Interviewer: The site on our target, the translation initiation inhibitor YjgF from Acetobacter, mixes exposed aromatic and aliphatic side chains with charges of both signs. How does an antibody Fv cover the greasy parts while accommodating the charges?

The target is: MTQKQQADRALVKQHTPHLKHITGGFVLSGITAPHIKGLDMAEQCRAALEQGVELLAKQGHALHDVTHILCTVADAENFPSCFPVFRQFFPSISPTMTLMWLKDAPSSQPKIIFELVVQEEMLEAQEEDYAF

The starting design is: VH: EVQLQESGPSLVKPSQTLSLTCSVTGDSSGFSFSSWIRKFPGNKLEYMGYIFFGDFTYYHPSLKSRISITRDTSKNQHYLQLSSVTTEDTATYYCANFFSDYWGEGTLVTVSA VL: DIVLTQSPATLSVTPGDSVSLSCRASQSVSNYLHWYQQKSHESPRLLIKYASESASGIPSRFSGSGSGTDFTLSINSVETEDFGMYFCQQERSVNYTFGGGTKLEIK

Designer: The predictions offer clues, though every structure and change in binding here is computed, not measured. H: and L: mark the binder's heavy and light chains, each numbered sequentially; target residues have no prefix. Each variant is compared with the working design, the best so far.

Interviewer: L:R92 forms salt bridges with D40 and E43. Does R to L at position L:92 damage the interface?

Designer: Yes, binding likely suffers. Leucine finds no lasting partner, the binder shifts, and L:Y50 loses its hydrogen bond to the P84 backbone. The acidic pair probably needs a positive charge opposite it.

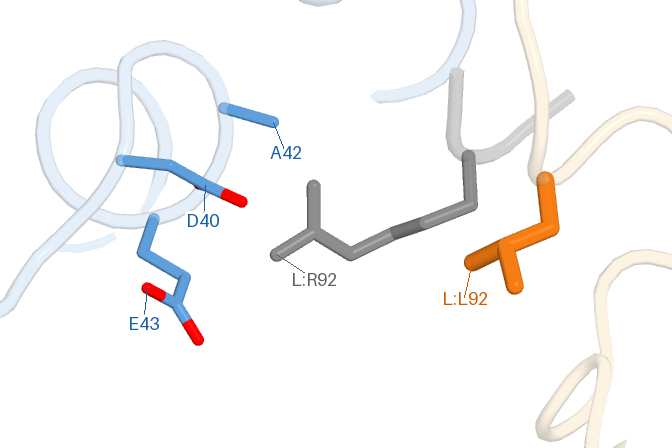
R to L at position L:92 beside D40, A42 and E43, with the old side chain gray, the new one orange and target residues blue. Here and below, any dashes link polar atoms that lie close in one sampled model; only those that persist from model to model count as bonds in the text.

Interviewer: Take F to L at position H:98, which grazes R87 and P91, with R to F at position L:92, the partner of those acids. Stronger binder, weaker binder, or no change?

Designer: Weaker, as predicted, with no reliable placement on the target. Losing the salt bridges is a plausible cause, but the edits cannot be separated.

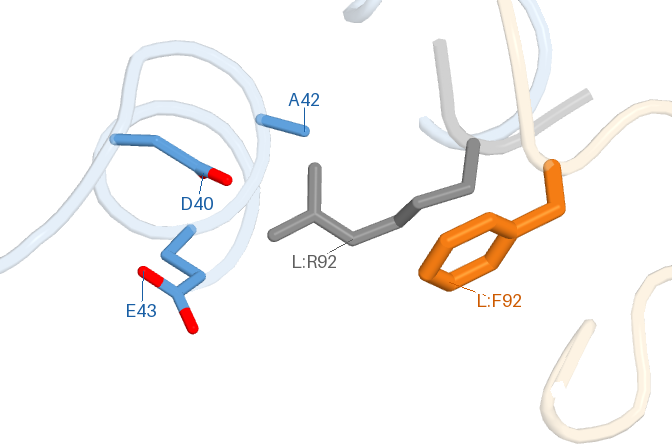
R to F at position L:92, with D40, A42 and E43.

Interviewer: H:F53 rests against M97, while L:E53 has no stable contact. Does F to K at position H:53, with E to L at position L:53, sacrifice binding strength?

Designer: No, predicted strength is about preserved. The lysine only brushes T96, M97 and L99, and the leucine stays uninvolved. Both positions seem peripheral. The working design stands.

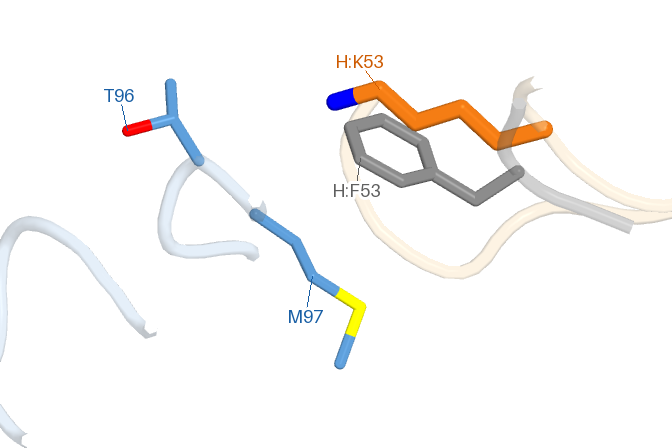
F to K at position H:53, with T96 and M97.

Interviewer: H:S29 skims S94, and H:F99 lies against F83 and R87. Would S to Y at position H:29, with F to I at position H:99, harm the interface?

Designer: No, binding likely holds, without enough gain to carry forward. The tyrosine still only skims S94. Isoleucine keeps both partners, adds P84 and hydrogen bonds to R87 through its own backbone, while H:F56 loses F79. An aliphatic side chain apparently serves here too.

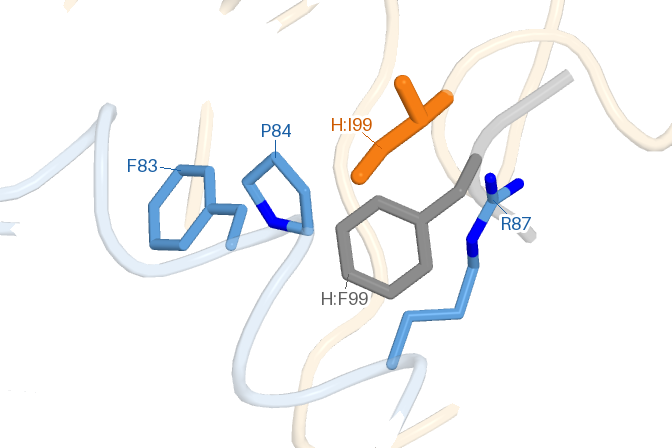
F to I at position H:99, with F83, P84 and R87.

Interviewer: The backbone of H:G30 hydrogen bonds to S94. Which bin fits G to Q at position H:30, with R to H at position L:92, opposite D40 and E43: stronger, weaker or unchanged?

Designer: Weaker, by prediction, and no dependable bound arrangement emerges. Histidine is shorter and mostly neutral, so probably a poor substitute for arginine. Replacing glycine might also strain its loop.

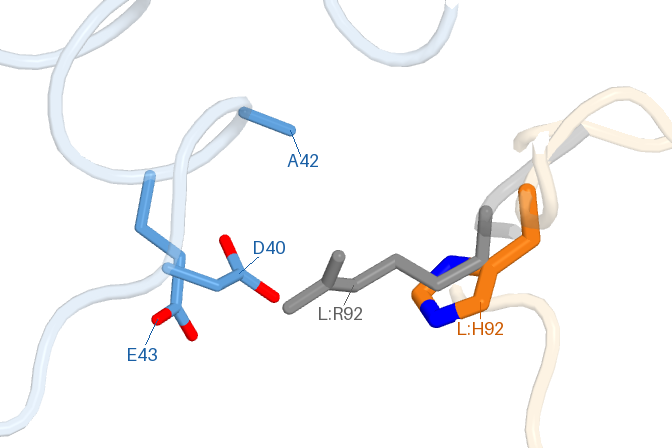
R to H at position L:92, with D40, A42 and E43.

Interviewer: L:H34 lightly touches R87; L:Y50 contacts Q88 and hydrogen bonds to the P84 backbone. Does H to F at position L:34, with Y to R at position L:50, cost strength?

Designer: Yes, predicted strength is sacrificed. The complex is too uncertain to read contacts from. A new positive charge near R87 could be repelled, though either edit may be responsible.

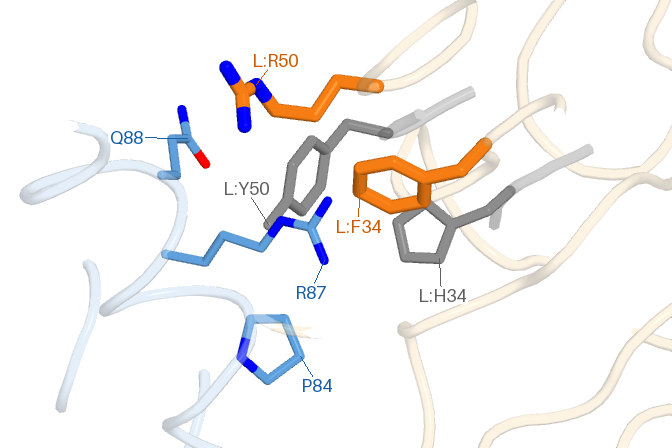
Y to R at position L:50 and H to F at position L:34, with P84, R87 and Q88.

Interviewer: L:E91 sits against P84. Does E to D at position L:91 damage the interface?

Designer: No, it likely benefits binding greatly, and this becomes the working design. Aspartate keeps P84 and adds a salt bridge with R87, which already pairs with H:D101. The charge is unchanged, so the shorter side chain presumably positions the carboxylate better.

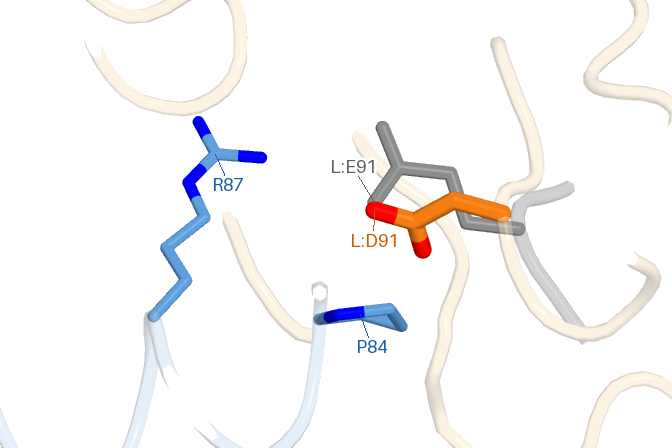
E to D at position L:91, with P84 and R87.

Interviewer: H:F56 covers F79, P80, F83 and W101. How would you sort F to V at position H:56, with R to Y at position L:92, which bridges the two acids?

Designer: As a far weaker binder, in the prediction. Valine reaches only P80 and W101, tyrosine has no consistent partner, and H:D101 loses its salt bridge with R87. Reduced hydrophobic cover and lost charge pairing may both contribute.

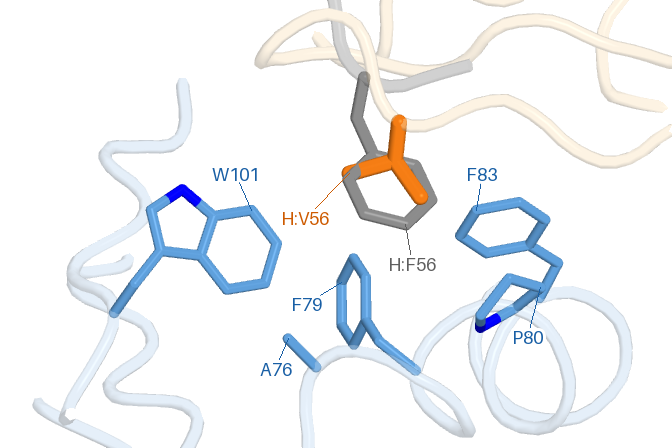
F to V at position H:56, with A76, F79, P80, F83 and W101.

Interviewer: L:Y50 now contacts R87 and Q88 and hydrogen bonds to the P84 and Q88 backbones; L:D91 touches P84 and pairs with R87. Does Y to D at position L:50, with D to R at position L:91, sacrifice strength?

Designer: Yes, a great deal of predicted strength goes, and the binder has no convincing placement. I infer that arginine facing R87 turns attraction into repulsion, while losing the tyrosine ring may cost packing.

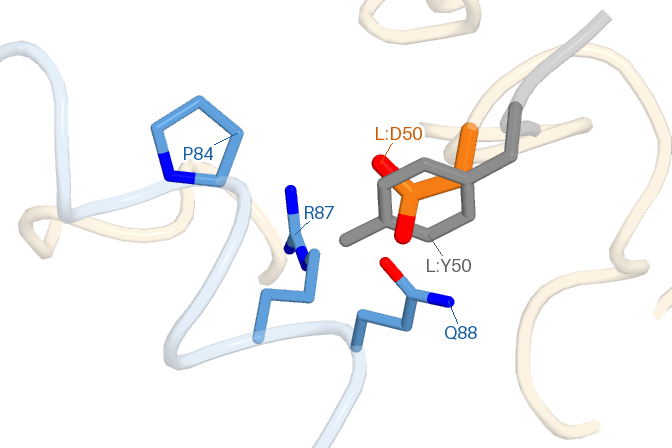
Y to D at position L:50, with P84, R87 and Q88.

Interviewer: H:F31 nestles among F86, F90, P95 and M97, and L:N31 just reaches Q88. Does F to W at position H:31, with N to D at position L:31, hurt the interface?

Designer: No, binding likely benefits, and both edits enter the working design. Tryptophan adds I69, S94 and a hydrogen bond to the P95 backbone. Aspartate forms a salt bridge with R46. Either could explain the gain.

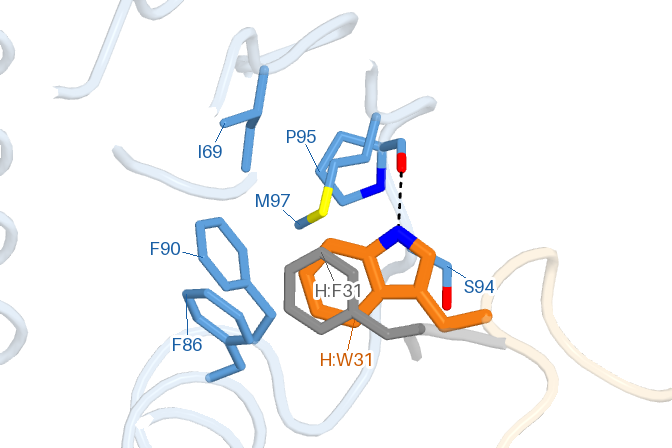
F to W at position H:31, with I69, F86, F90, S94, P95 and M97.

Interviewer: H:Y58 leans on P80, and L:D31 pairs with R46. For Y to D at position H:58, with D to S at position L:31, is it stronger, weaker or no change?

Designer: Much weaker, as modelled. H:D58 still touches P80, but serine has no lasting contact. The missing R46 salt bridge is the visible suspect, although swapping a ring for a charge beside proline may also hurt.

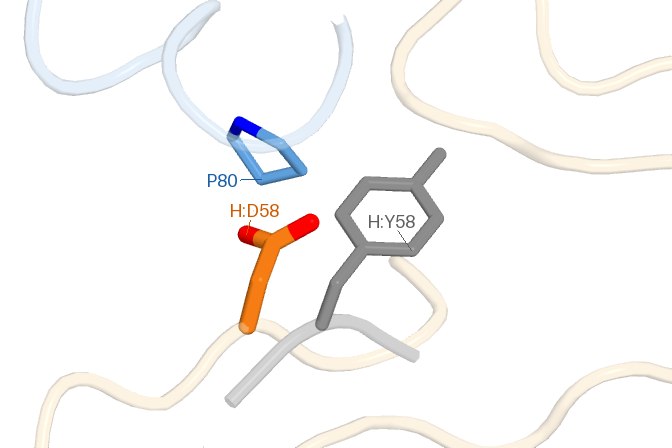
Y to D at position H:58, with P80.

Interviewer: H:F98 now lies against F83, P84 and R87, and L:R92 still bridges D40 and E43. Does F to W at position H:98, with R to S at position L:92, give up strength?

Designer: Yes, predicted strength falls sharply. Tryptophan instead contacts P91 and S92 and hydrogen bonds to their backbones, while serine engages nothing consistently. The new bonds probably cannot offset the lost salt bridges, though the larger ring may itself be disruptive.

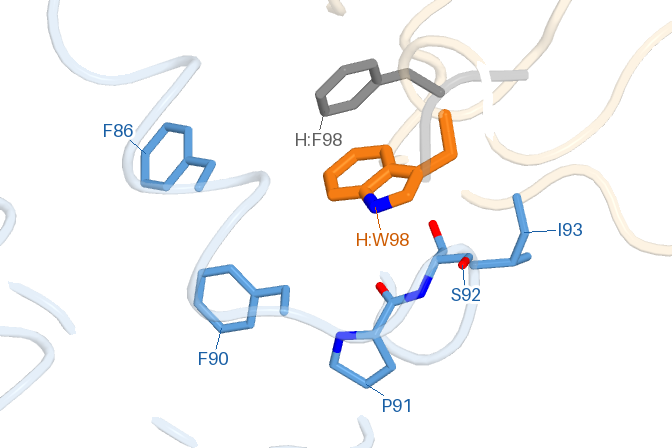
F to W at position H:98, with the old binder overlaid on the new pose, near F86, F90, P91, S92 and I93.

Interviewer: H:F98 has those same partners. L:Y50 touches P84 and Q88 and hydrogen bonds to their backbones and to R87. Does F to E at position H:98, with Y to F at position L:50, damage the interface?

Designer: No, it likely helps binding, and both edits join the working design. Glutamate makes no stable contact. L:F50 rests against R87 and Q88 without the hydroxyl's bonds, while L:D31 and L:Y32 gain hydrogen bonds to Q88. The contacts do not clearly explain the improvement, and neither edit can be credited alone.

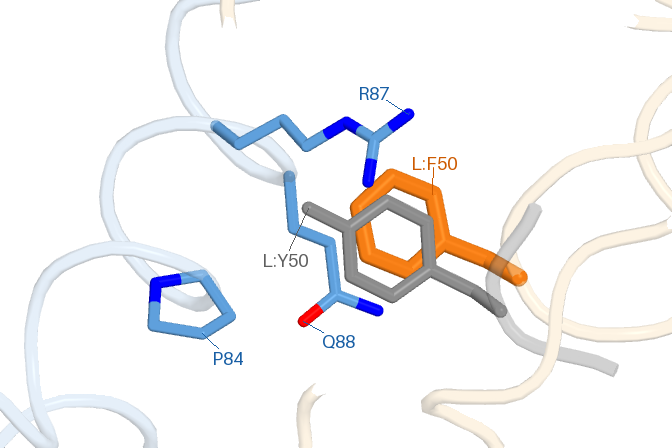
Y to F at position L:50, with P84, R87 and Q88.

Interviewer: H:W31 contacts I69, F86, F90, S94, P95 and M97, with hydrogen bonds to S94 and P95. Sort W to F at position H:31: stronger, weaker or no change?

Designer: Essentially no predicted change, so tryptophan stays. Phenylalanine loses I69 and the hydrogen bonds but keeps the other contacts. Either ring seems sufficient, which suggests that L:D31 supplied much of the earlier joint gain.

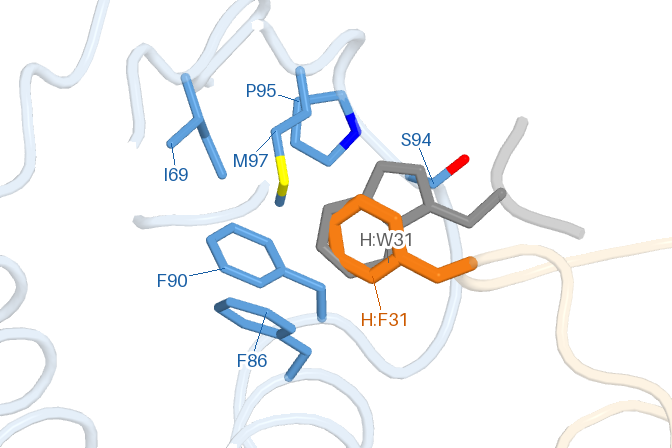
W to F at position H:31, with I69, F86, F90, S94, P95 and M97.

Interviewer: Which design comes out best overall?

Designer: The one carrying H:W31, H:E98, L:D31, L:F50 and L:D91. It is predicted to bind far better than the start, with a confidently modelled interface.

Its sequence is: VH: EVQLQESGPSLVKPSQTLSLTCSVTGDSSGWSFSSWIRKFPGNKLEYMGYIFFGDFTYYHPSLKSRISITRDTSKNQHYLQLSSVTTEDTATYYCANEFSDYWGEGTLVTVSA VL: DIVLTQSPATLSVTPGDSVSLSCRASQSVSDYLHWYQQKSHESPRLLIKFASESASGIPSRFSGSGSGTDFTLSINSVETEDFGMYFCQQDRSVNYTFGGGTKLEIK

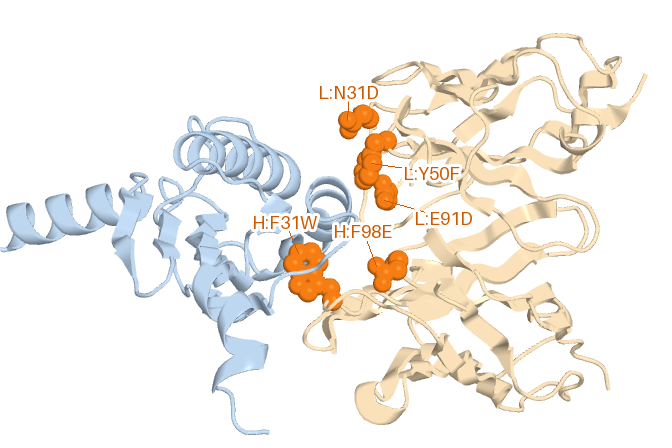
The whole final complex, with the target pale blue, the binder pale orange and side chains that differ from the start as orange spheres.

Interviewer: What does this target want from a binder?

Designer: The predictions favor well-placed charges beside an aromatic core. R87 takes aspartates at L:91 and H:101, R46 takes one at L:31, and the acidic patch at D40 wants arginine at L:92. Rings at H:31, H:33, H:50, H:52 and H:56 cover the hydrophobic surface around F79, F83, F86 and F90, with F or I at H:99. L:Y32 and a ring at L:50 meet Q88, and the latter needs no hydroxyl. H:29, H:53 and L:53 look tolerant.

Above all, they favor keeping L:R92, since every variant replacing it fares worse. On evidence from paired edits only, they also discourage positive charges facing R87, charges at L:50, shrinking H:56 or H:58, and removing the acid at L:31.